The starting design was an antibody Fv against a hypervirulence associated protein TUDOR domain-containing protein from leotiomyceta.

Target: MPLVIPGINNTSGGSSQDDWSHKLMGKTVTEGSSDVNSFAKKDLPETHRIVKPGDAMTMDHNPDRLNIHVDESGTVHNVNYG

Starting design: VH: QVQLQESGPGLVAPSQSLSITCTVSGFSPKYYIDNWVRQPPGKGLEWLGMIFENGFEAYNSALKSRLSISKDNSKSQVFLKMNSLHTDDTARYYCARRGTVRRTYWGQGTTLTVSS VL: DIVLTQSPASLSASVGETVTITCRASGNINGLLAWYQQKQGKSPQLLVYSASNLVDGVPSRFSGSGSGTQYSLKINSLQPEDFGSYYCQHHNNRTRTFGGGTKLEIK

Here is the predicted structure of the unmutated complex.
């Protein structure tokens, strides 16, 4: 249960972090179509990044970029903006 | 090093509720998934559910109406609650944490007996 | 939900033999299958993830393979420490269902 009510998102054209968490958590990202087990890469926001284990931290911060953190199996285990 | 320890009531009557606490120490990675797994005596492993570091929960669909997983990050604790216990719920209950798929840490498990 | 059917349920073998345990999924799990070993009285331990990736420290006599709905764990040249129970578990989707297990006993 989240401890924080999602704030008002600006009209930047993206879903809130909580909305993307509900769509992505526990799924894998694929080149195909979305289904109960996976989420199609083409359906992600234009500004996104898939973060793999061991990826170097970037020096930049982009508040409009959706970061999709995956484990070694490709399973999404966290979603955040930055 | 990383340690997980389950703590629960041991013996509970049918129709009552189970509450088990998993206390985690020595774990430093920022992202992880905590799983609850049970094993009835002499039987196989049954996955109950999981909670992600960010609070996202998922459950075994056959049991989800009776299960609740929660956590308290400030105490490094994860909780399993199960309502409406049956004798079939008699099992050893494990918590397990995975920070990456290459490493999974298990508690020793705690035994629950459901008996009148 | 995906059901994993593991076979055989039990098997006896001698030290030095090679054995293969199979796991069949009721639907495609895209290679996202793990294998666990559980020695008697101990907690389970992960051996293989994503069908064929050995966890660090797991002896190379263990190997996993498969795709789609058919997966297997092979143990070459069995050692005394390999006897115990083996479980497959899928990690494709928001559930983590286990197979029924295979008990590997010394002959």
């Amino acid at each position: 249960m989240p401890l924080v009510i999602p704030g008002i998102n600006n009209t930047s054209g993206g879903s809130s972090q909580d909305d993307w968490s509900h769509k992505l958590m526990g799924k894998t990202v694929t080149e195909g179509s979305s289904d109960v087990n996976s989420f199609a890469k083409k359906d992600l926001p234009e500004t996104h990044r898939i973060v793999k284990p061991g990826d170097a931290m970037t020096m930049d911060h982009n508040p409009d970029r959706l970061n999709i953190h995956v484990d070694e199996s490709g399973t999404v285990h966290n979603v955040n903006y930055g | 090093q990383v340690q997980l320890q389950e703590s629960g009531p041991g013996l509970v009557a049918p129709s009552q509720s189970l509450s088990i606490t998993c206390t985690v120490s020595g774990f430093s990675p920022k992202y992880y998934i905590d799983n609850w797994v049970r094993q009835p005596p002499g039987k196989g492993l049954e996955w109950l559910g999981m909670i992600f570091e960010n609070g996202f929960e998922a459950y075994n669909s056959a049991l989800k109406s009776r299960l609740s997983i929660s956590k308290d990050n400030s105490k490094s604790q994860v909780f399993l609650k199960m309502n409406s216990l049956h004798t079939d719920d008699t099992a050893r209950y494990y918590c397990a944490r995975r920070g990456t798929v290459r490493r999974t840490y298990w508690g020793q498990g705690t035994t629950l007996t459901v008996s009148s | 939900d995906i059901v994993l059917t593991q076979s055989p349920a039990s098997l006896s073998a001698s030290v030095g033999e090679t054995v293969t345990i199979t796991c069949r999924a009721s639907g495609n799990i895209n290679g996202l299958l793990a294998w666990y070993q559980q020695k008697q009285g101990k907690s389970p331990q992960l051996l293989v993830y994503s069908a064929s990736n050995l966890v660090d420290g797991v002896p190379s006599r263990f190997s996993g393979s498969g795709s789609g709905t058919q997966y297997s764990l092979k143990i070459n040249s069995l050692q005394p420490e390999d006897f115990g129970s083996y479980y497959c578990q899928h990690h494709n989707n928001r559930t983590r269902t286990f197979g029924g297990g295979t008990k590997l006993e010394i002959k």

Numbering is sequential along each chain. All structures and outcomes here were computed, and none was confirmed by experiment.

VH Phe52 and Phe56, in CDR-H2, together covered target His22, Met25, Gly26 and His77. VH Tyr31 rested against target His77 and Asn78, VH Asn54 hydrogen-bonded to that asparagine, and VH Val101 met target Glu72. From VL, Leu32 touched target Ser73, Asn93 hydrogen-bonded to target Asn37, and Arg94 bonded to the target backbone at His22 and Met25, around the end of a helix.

## Variant 1: VH 56, VL 49

The mutations were isoleucine in place of VH Phe56, which lay against target His22 and Met25, and lysine in place of VL Tyr49, a framework residue with no consistent contact. When they were modeled, the complex was greatly destabilized, so the start remained the working design. No reliable pose emerged. Losing the ring over the methionine is a plausible cause, though the lysine may have contributed.

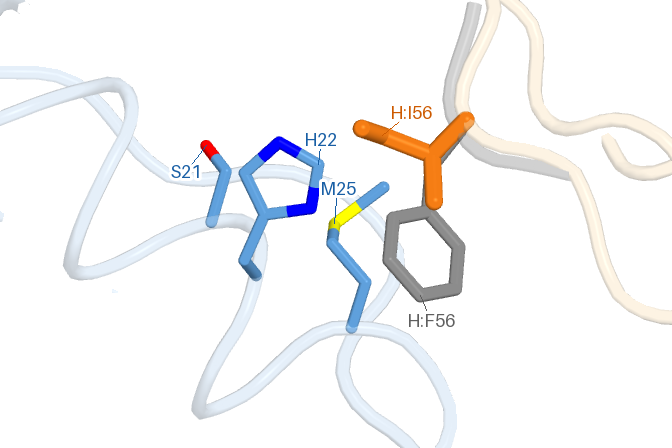
Isoleucine (orange) in place of VH Phe56 (gray), with target Ser21, His22 and Met25 (blue). Throughout, dashed lines are the polar contacts of just the one model drawn; a bond that most other predictions lack is treated as absent in the text.

## Variant 2: VH 32, VL 93

This variant had asparagine in place of VH Tyr32, which made no lasting contact, and glycine in place of VL Asn93, the CDR-L3 partner of target Asn37. I'd call the pair a winner for predicted binding, and it became the working design.

VL Gly93 formed a main-chain hydrogen bond with the backbone of target Gly26. VL Arg94 shifted its packing from target Gly26 to Lys27 and bonded through its backbone to target Asn37, while VH Asn54 lost its bond to target Asn78. Glycine's small size and flexibility may have let the loop settle closer, but neither mutation was tested alone.

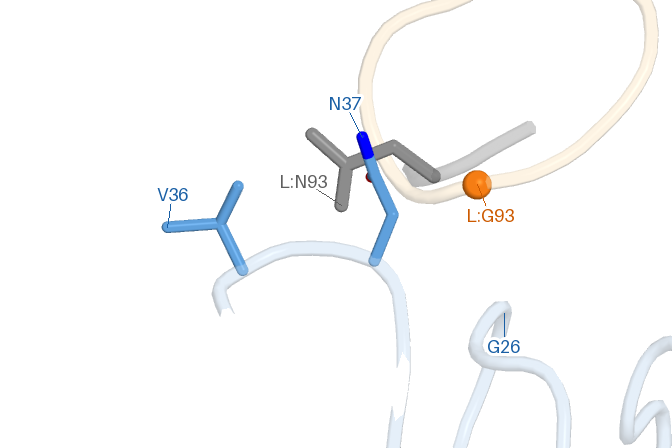
Glycine in place of VL Asn93, with target Gly26, Val36 and Asn37.

## Variant 3: VH 52 and 56

Histidine went in place of VH Phe52, which covered target Met25, Gly26 and His77, and leucine in place of VH Phe56, beside target His22 and Met25. With these, predicted binding came out far weaker than for the working design. The Fv could not be placed with confidence, perhaps because both broad, nonpolar rings around the methionine were gone.

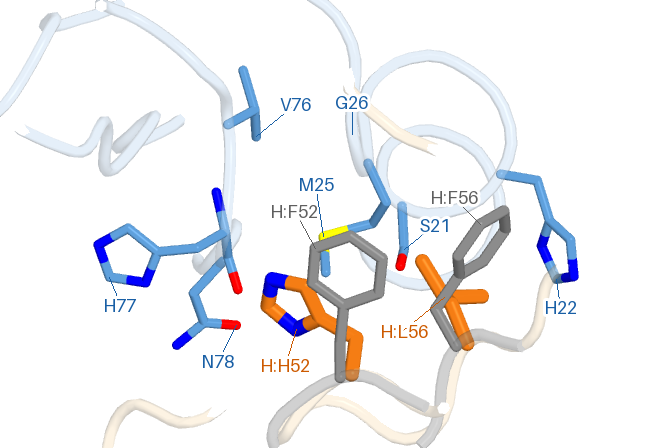
Histidine and leucine in place of VH Phe52 and Phe56, overlaid on the earlier pose, with target His22, Met25, Gly26 and His77.

## Variant 4: VH 52, VL 94

Here glycine stood in place of VH Phe52, removing the ring over target Met25 and His77, and lysine in place of VL Arg94, which bonded to target His22, Met25 and Asn37. The computed outcome was a large loss of binding, with no dependable pose. Glycine offers no side chain for packing, and lysine cannot reproduce arginine's flat array of hydrogen-bond donors, so either could have been responsible.

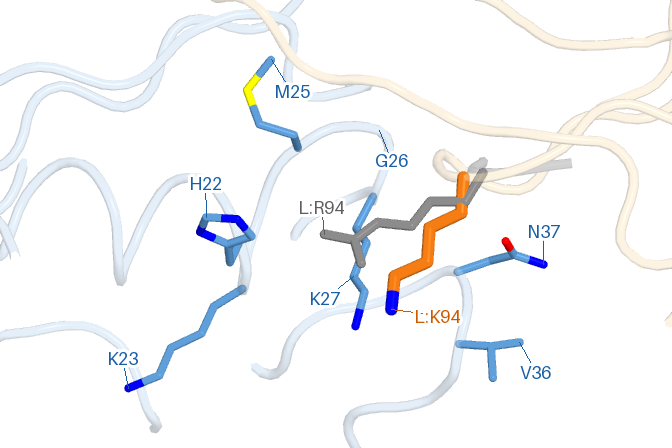
Lysine in place of VL Arg94, overlaid on the earlier pose, with target His22, Met25, Lys27 and Asn37.

## Variant 5: VH 101, VL 93

Next came lysine in place of VH Val101, which leaned on target Glu72, and histidine in place of VL Gly93, the backbone partner of target Gly26. It would seem that this left predicted affinity much lower. Lysine might have paired with the glutamate, but no trustworthy structure showed it. Crowding by the histidine is one possible explanation.

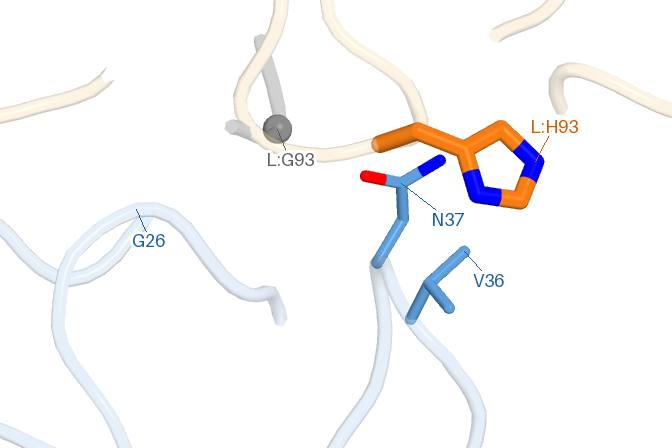
Histidine in place of VL Gly93, overlaid on the earlier pose, with target Gly26, Val36 and Asn37.

## Variant 6: VL 50 and 94

Asparagine went in place of VL Ser50, which grazed target Ser73, and isoleucine in place of VL Arg94, which held the target backbone near the like-charged Lys27. In the model, the complex was strongly destabilized and its arrangement uncertain. Arginine's hydrogen bonds may have been worth more than any relief from charge repulsion.

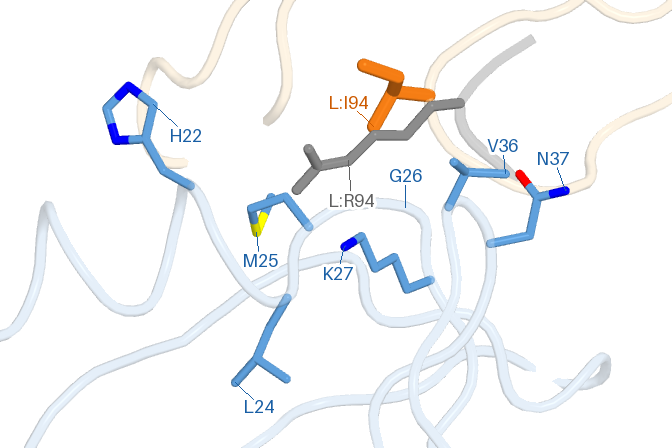
Isoleucine in place of VL Arg94, with target His22, Met25, Lys27 and Asn37.

## Variant 7: VL 92 and 93

This variant put threonine in place of VL Asn92, which hydrogen-bonded to target Ser73 and Thr75, and glutamine in place of VL Gly93, next to target Gly26. I'd call it a heavy loser for predicted binding. Without a credible pose, I can only suggest that a branched residue beside a longer one disturbed the fit of CDR-L3.

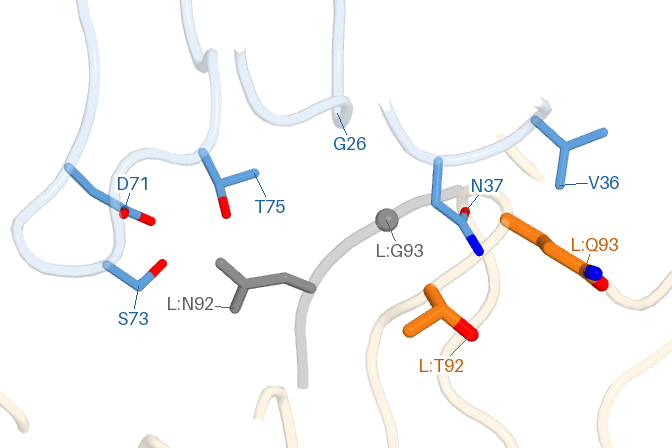
Threonine and glutamine in place of VL Asn92 and Gly93, overlaid on the earlier pose, with target Gly26, Asn37, Ser73 and Thr75.

## Variant 8: VH 56, VL 93

Tyrosine stood in place of VH Phe56, over target His22 and Met25, and glutamate in place of VL Gly93, bonded to target Gly26. With both, modeled binding came out much weaker than for the working design.

The tyrosine kept the old contacts and added target Ser21, and VH Arg98 gained a salt bridge to target Asp71. VL Glu93 touched target Val36 but lacked glycine's backbone bond, and VL Arg94 let go of target Lys27 and Asn37. The CDR-L3 losses may have outweighed the additions.

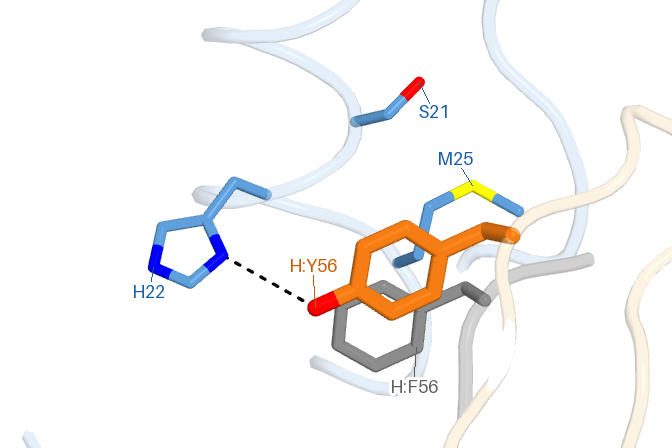
Tyrosine in place of VH Phe56, with target Ser21, His22 and Met25.

## Variant 9: VH 31, VL 92

The mutations were arginine in place of VH Tyr31, which rested on target His77, and phenylalanine in place of VL Asn92, the partner of target Ser73 and Thr75. The outcome was a predicted gain in binding, and both joined the working design.

VH Arg31 kept the histidine contact and hydrogen-bonded to the backbone of target Val70, while VL Phe92 lay against target Thr28 and Asn37. VH Ile33 and Asn54 now engaged target His77, and VH Phe52 reached target Thr75. VL Gly93 bonded to target Thr28 instead of Gly26. Broader contact with the target's strands probably helped, although the credit cannot be divided.

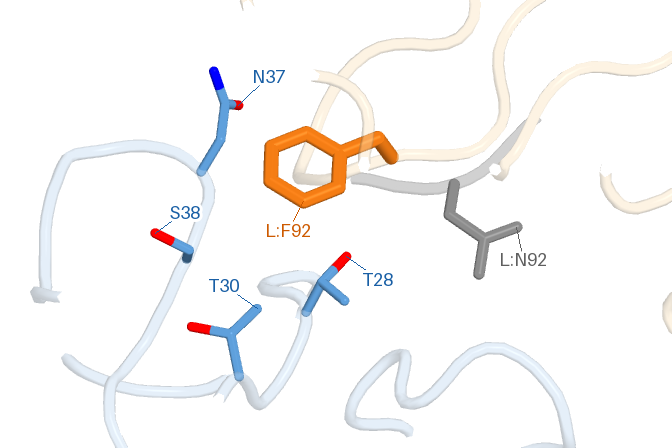
Phenylalanine in place of VL Asn92, with the earlier binder overlaid on this variant's pose, beside target Thr28, Thr30, Asn37 and Ser38.

## Variant 10: VH 52 and 102

Methionine went in place of VH Phe52, which spanned target Met25, Gly26, Thr75 and His77, and lysine in place of VH Arg102, which formed a salt bridge with target Glu72. This seemed to leave computed affinity far lower. The methionine retained only target His77, and the lysine found no stable partner. Keeping hydrophobicity and charge was apparently not enough without the original shapes.

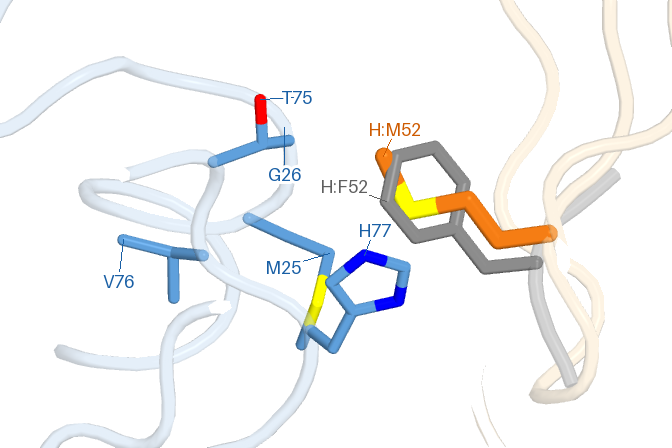
Methionine in place of VH Phe52, with target Met25, Gly26, Thr75 and His77.

## Variant 11: VH 56, VL 93

Here lysine stood in place of VH Phe56, now over target Met25 and Gly26, and phenylalanine in place of VL Gly93, bonded to target Thr28. When these were modeled, the complex was severely destabilized, with no well-defined pose. Charge on a nonpolar patch or bulk in a close-fitting loop could explain it.

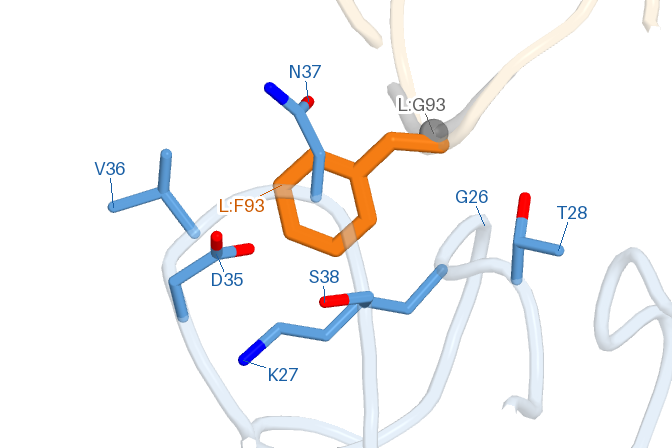
Phenylalanine in place of VL Gly93, overlaid on the earlier pose, with target Gly26, Thr28, Val36 and Asn37.

## Variant 12: VH 52, VL 92

This variant had tyrosine in place of VH Phe52, between target Met25 and His77, and asparagine back in place of VL Phe92, which covered target Thr28 and Asn37. I'd call it a loser for predicted binding, by a wide margin.

The Fv shifted. The tyrosine kept target Met25 and His77 but not Gly26 or Thr75, and the asparagine bonded to target Asn37. Polar contacts appeared elsewhere, while packing on target Glu72 and Ser73 was lost. The added hydroxyl, the missing VL ring or both may have unseated the binder.

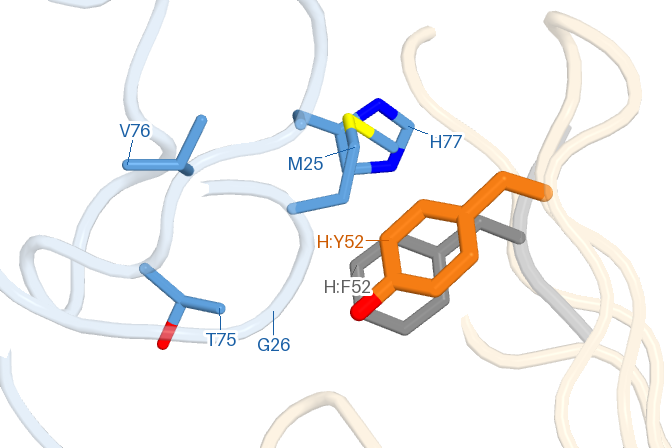
Tyrosine in place of VH Phe52, with target Met25, Gly26, Thr75 and His77.

## Variant 13: VH 56, VL 32

Glutamine went in place of VH Phe56, on target Met25 and Gly26, and tyrosine in place of VL Leu32, on target Ser73. Predicted binding came out far weaker than for the working design. The placement was too uncertain to distinguish lost nonpolar packing from crowding near the serine.

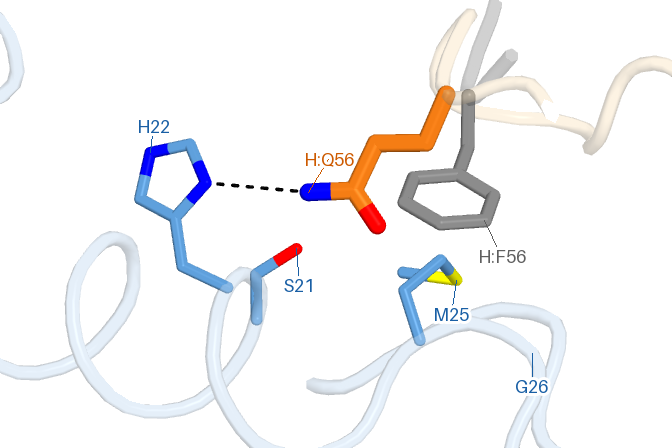
Glutamine in place of VH Phe56, with target His22, Met25 and Gly26.

## Variant 14: VL 50 and 93

Threonine stood in place of both VL Ser50, which brushed target Ser73, and VL Gly93, bonded to target Thr28. The modeled outcome was a large loss of binding, with no reliable contacts to read. A branched side chain may have restricted a loop shape that glycine allowed.

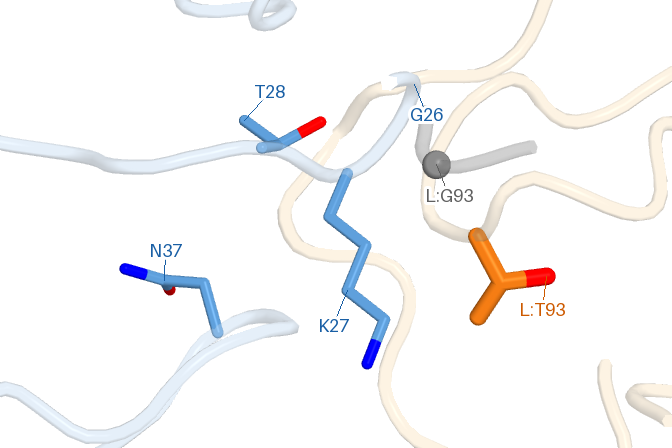
Threonine in place of VL Gly93, with target Gly26, Lys27, Thr28 and Asn37.

## Variant 15: VH 33 and 56

The mutations were asparagine in place of VH Ile33, against target His77, and leucine in place of VH Phe56, against target Met25 and Gly26. It would seem that they left expected affinity much lower. No convincing pose resulted, possibly because both reduced the nonpolar surface available for packing.

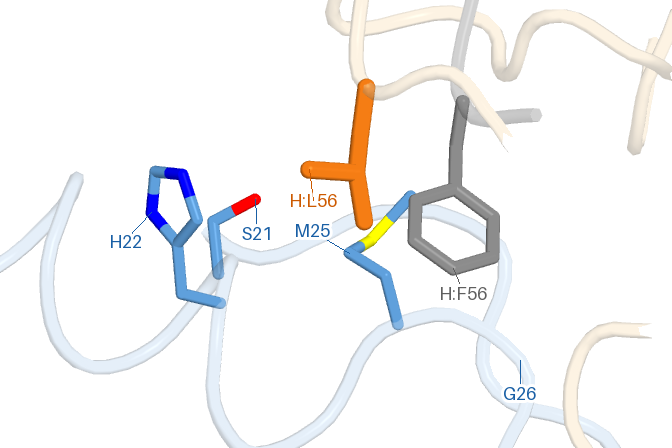
Leucine in place of VH Phe56, with target His22, Met25 and Gly26.

## Variant 16: VH 31, VL 91

Tyrosine returned in place of VH Arg31, which contacted target Val70 and His77, with asparagine in place of VL His91, which hydrogen-bonded to target Ser73. When these were modeled, the complex was essentially unaffected, and the working design was kept.

The tyrosine spread over target Pro53, Val70, Asp71 and His77. The asparagine only skimmed the target, while VH Val101 picked up target Ser73. Added packing may have offset the lost hydrogen bonds.

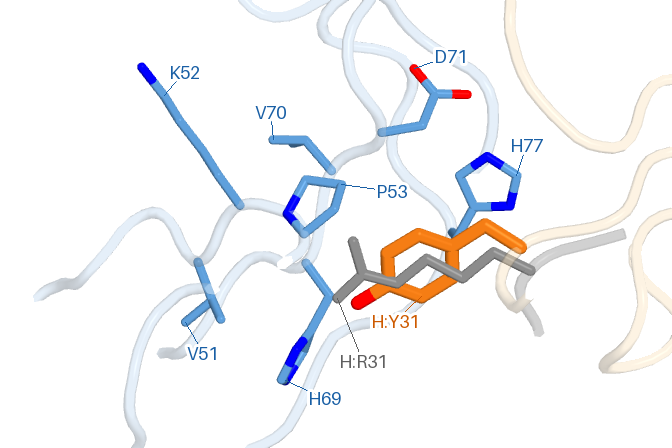
Tyrosine in place of VH Arg31, with target Pro53, Val70, Asp71 and His77.

## What the predictions favored

The best design was variant 9, predicted to bind far better than the start. It carried VH Arg31 and Asn32 with VL Phe92 and Gly93.

Final design: VH: QVQLQESGPGLVAPSQSLSITCTVSGFSPKRNIDNWVRQPPGKGLEWLGMIFENGFEAYNSALKSRLSISKDNSKSQVFLKMNSLHTDDTARYYCARRGTVRRTYWGQGTTLTVSS VL: DIVLTQSPASLSASVGETVTITCRASGNINGLLAWYQQKQGKSPQLLVYSASNLVDGVPSRFSGSGSGTQYSLKINSLQPEDFGSYYCQHHFGRTRTFGGGTKLEIK

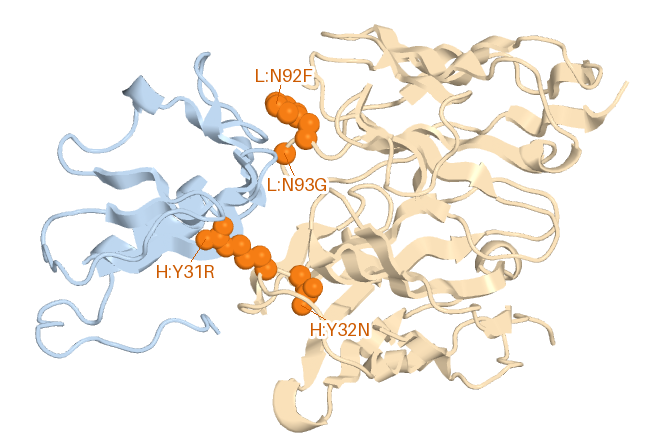
The final complex, with the target pale blue, the binder pale orange and side chains that differ from the start as orange spheres.

Because mutations came in pairs, the preferences at single positions are inferences. In VH, the predictions favored phenylalanine at 52 and 56 over target Met25 and Gly26, nonpolar Ile33 against target His77, and Arg102 paired with target Glu72. VH 31 appeared to accept either arginine or tyrosine.

In VL, they favored an aromatic ring at 92 against target Thr28 and Asn37, glycine at 93 for a close backbone approach, and arginine at 94 to hydrogen-bond with the target backbone at His22 and Met25. The changes to avoid were adding a side chain at VL 93 and replacing VH Phe52, VH Phe56 or VL Arg94. Every variant that did so, even conservatively, was predicted to bind far more weakly.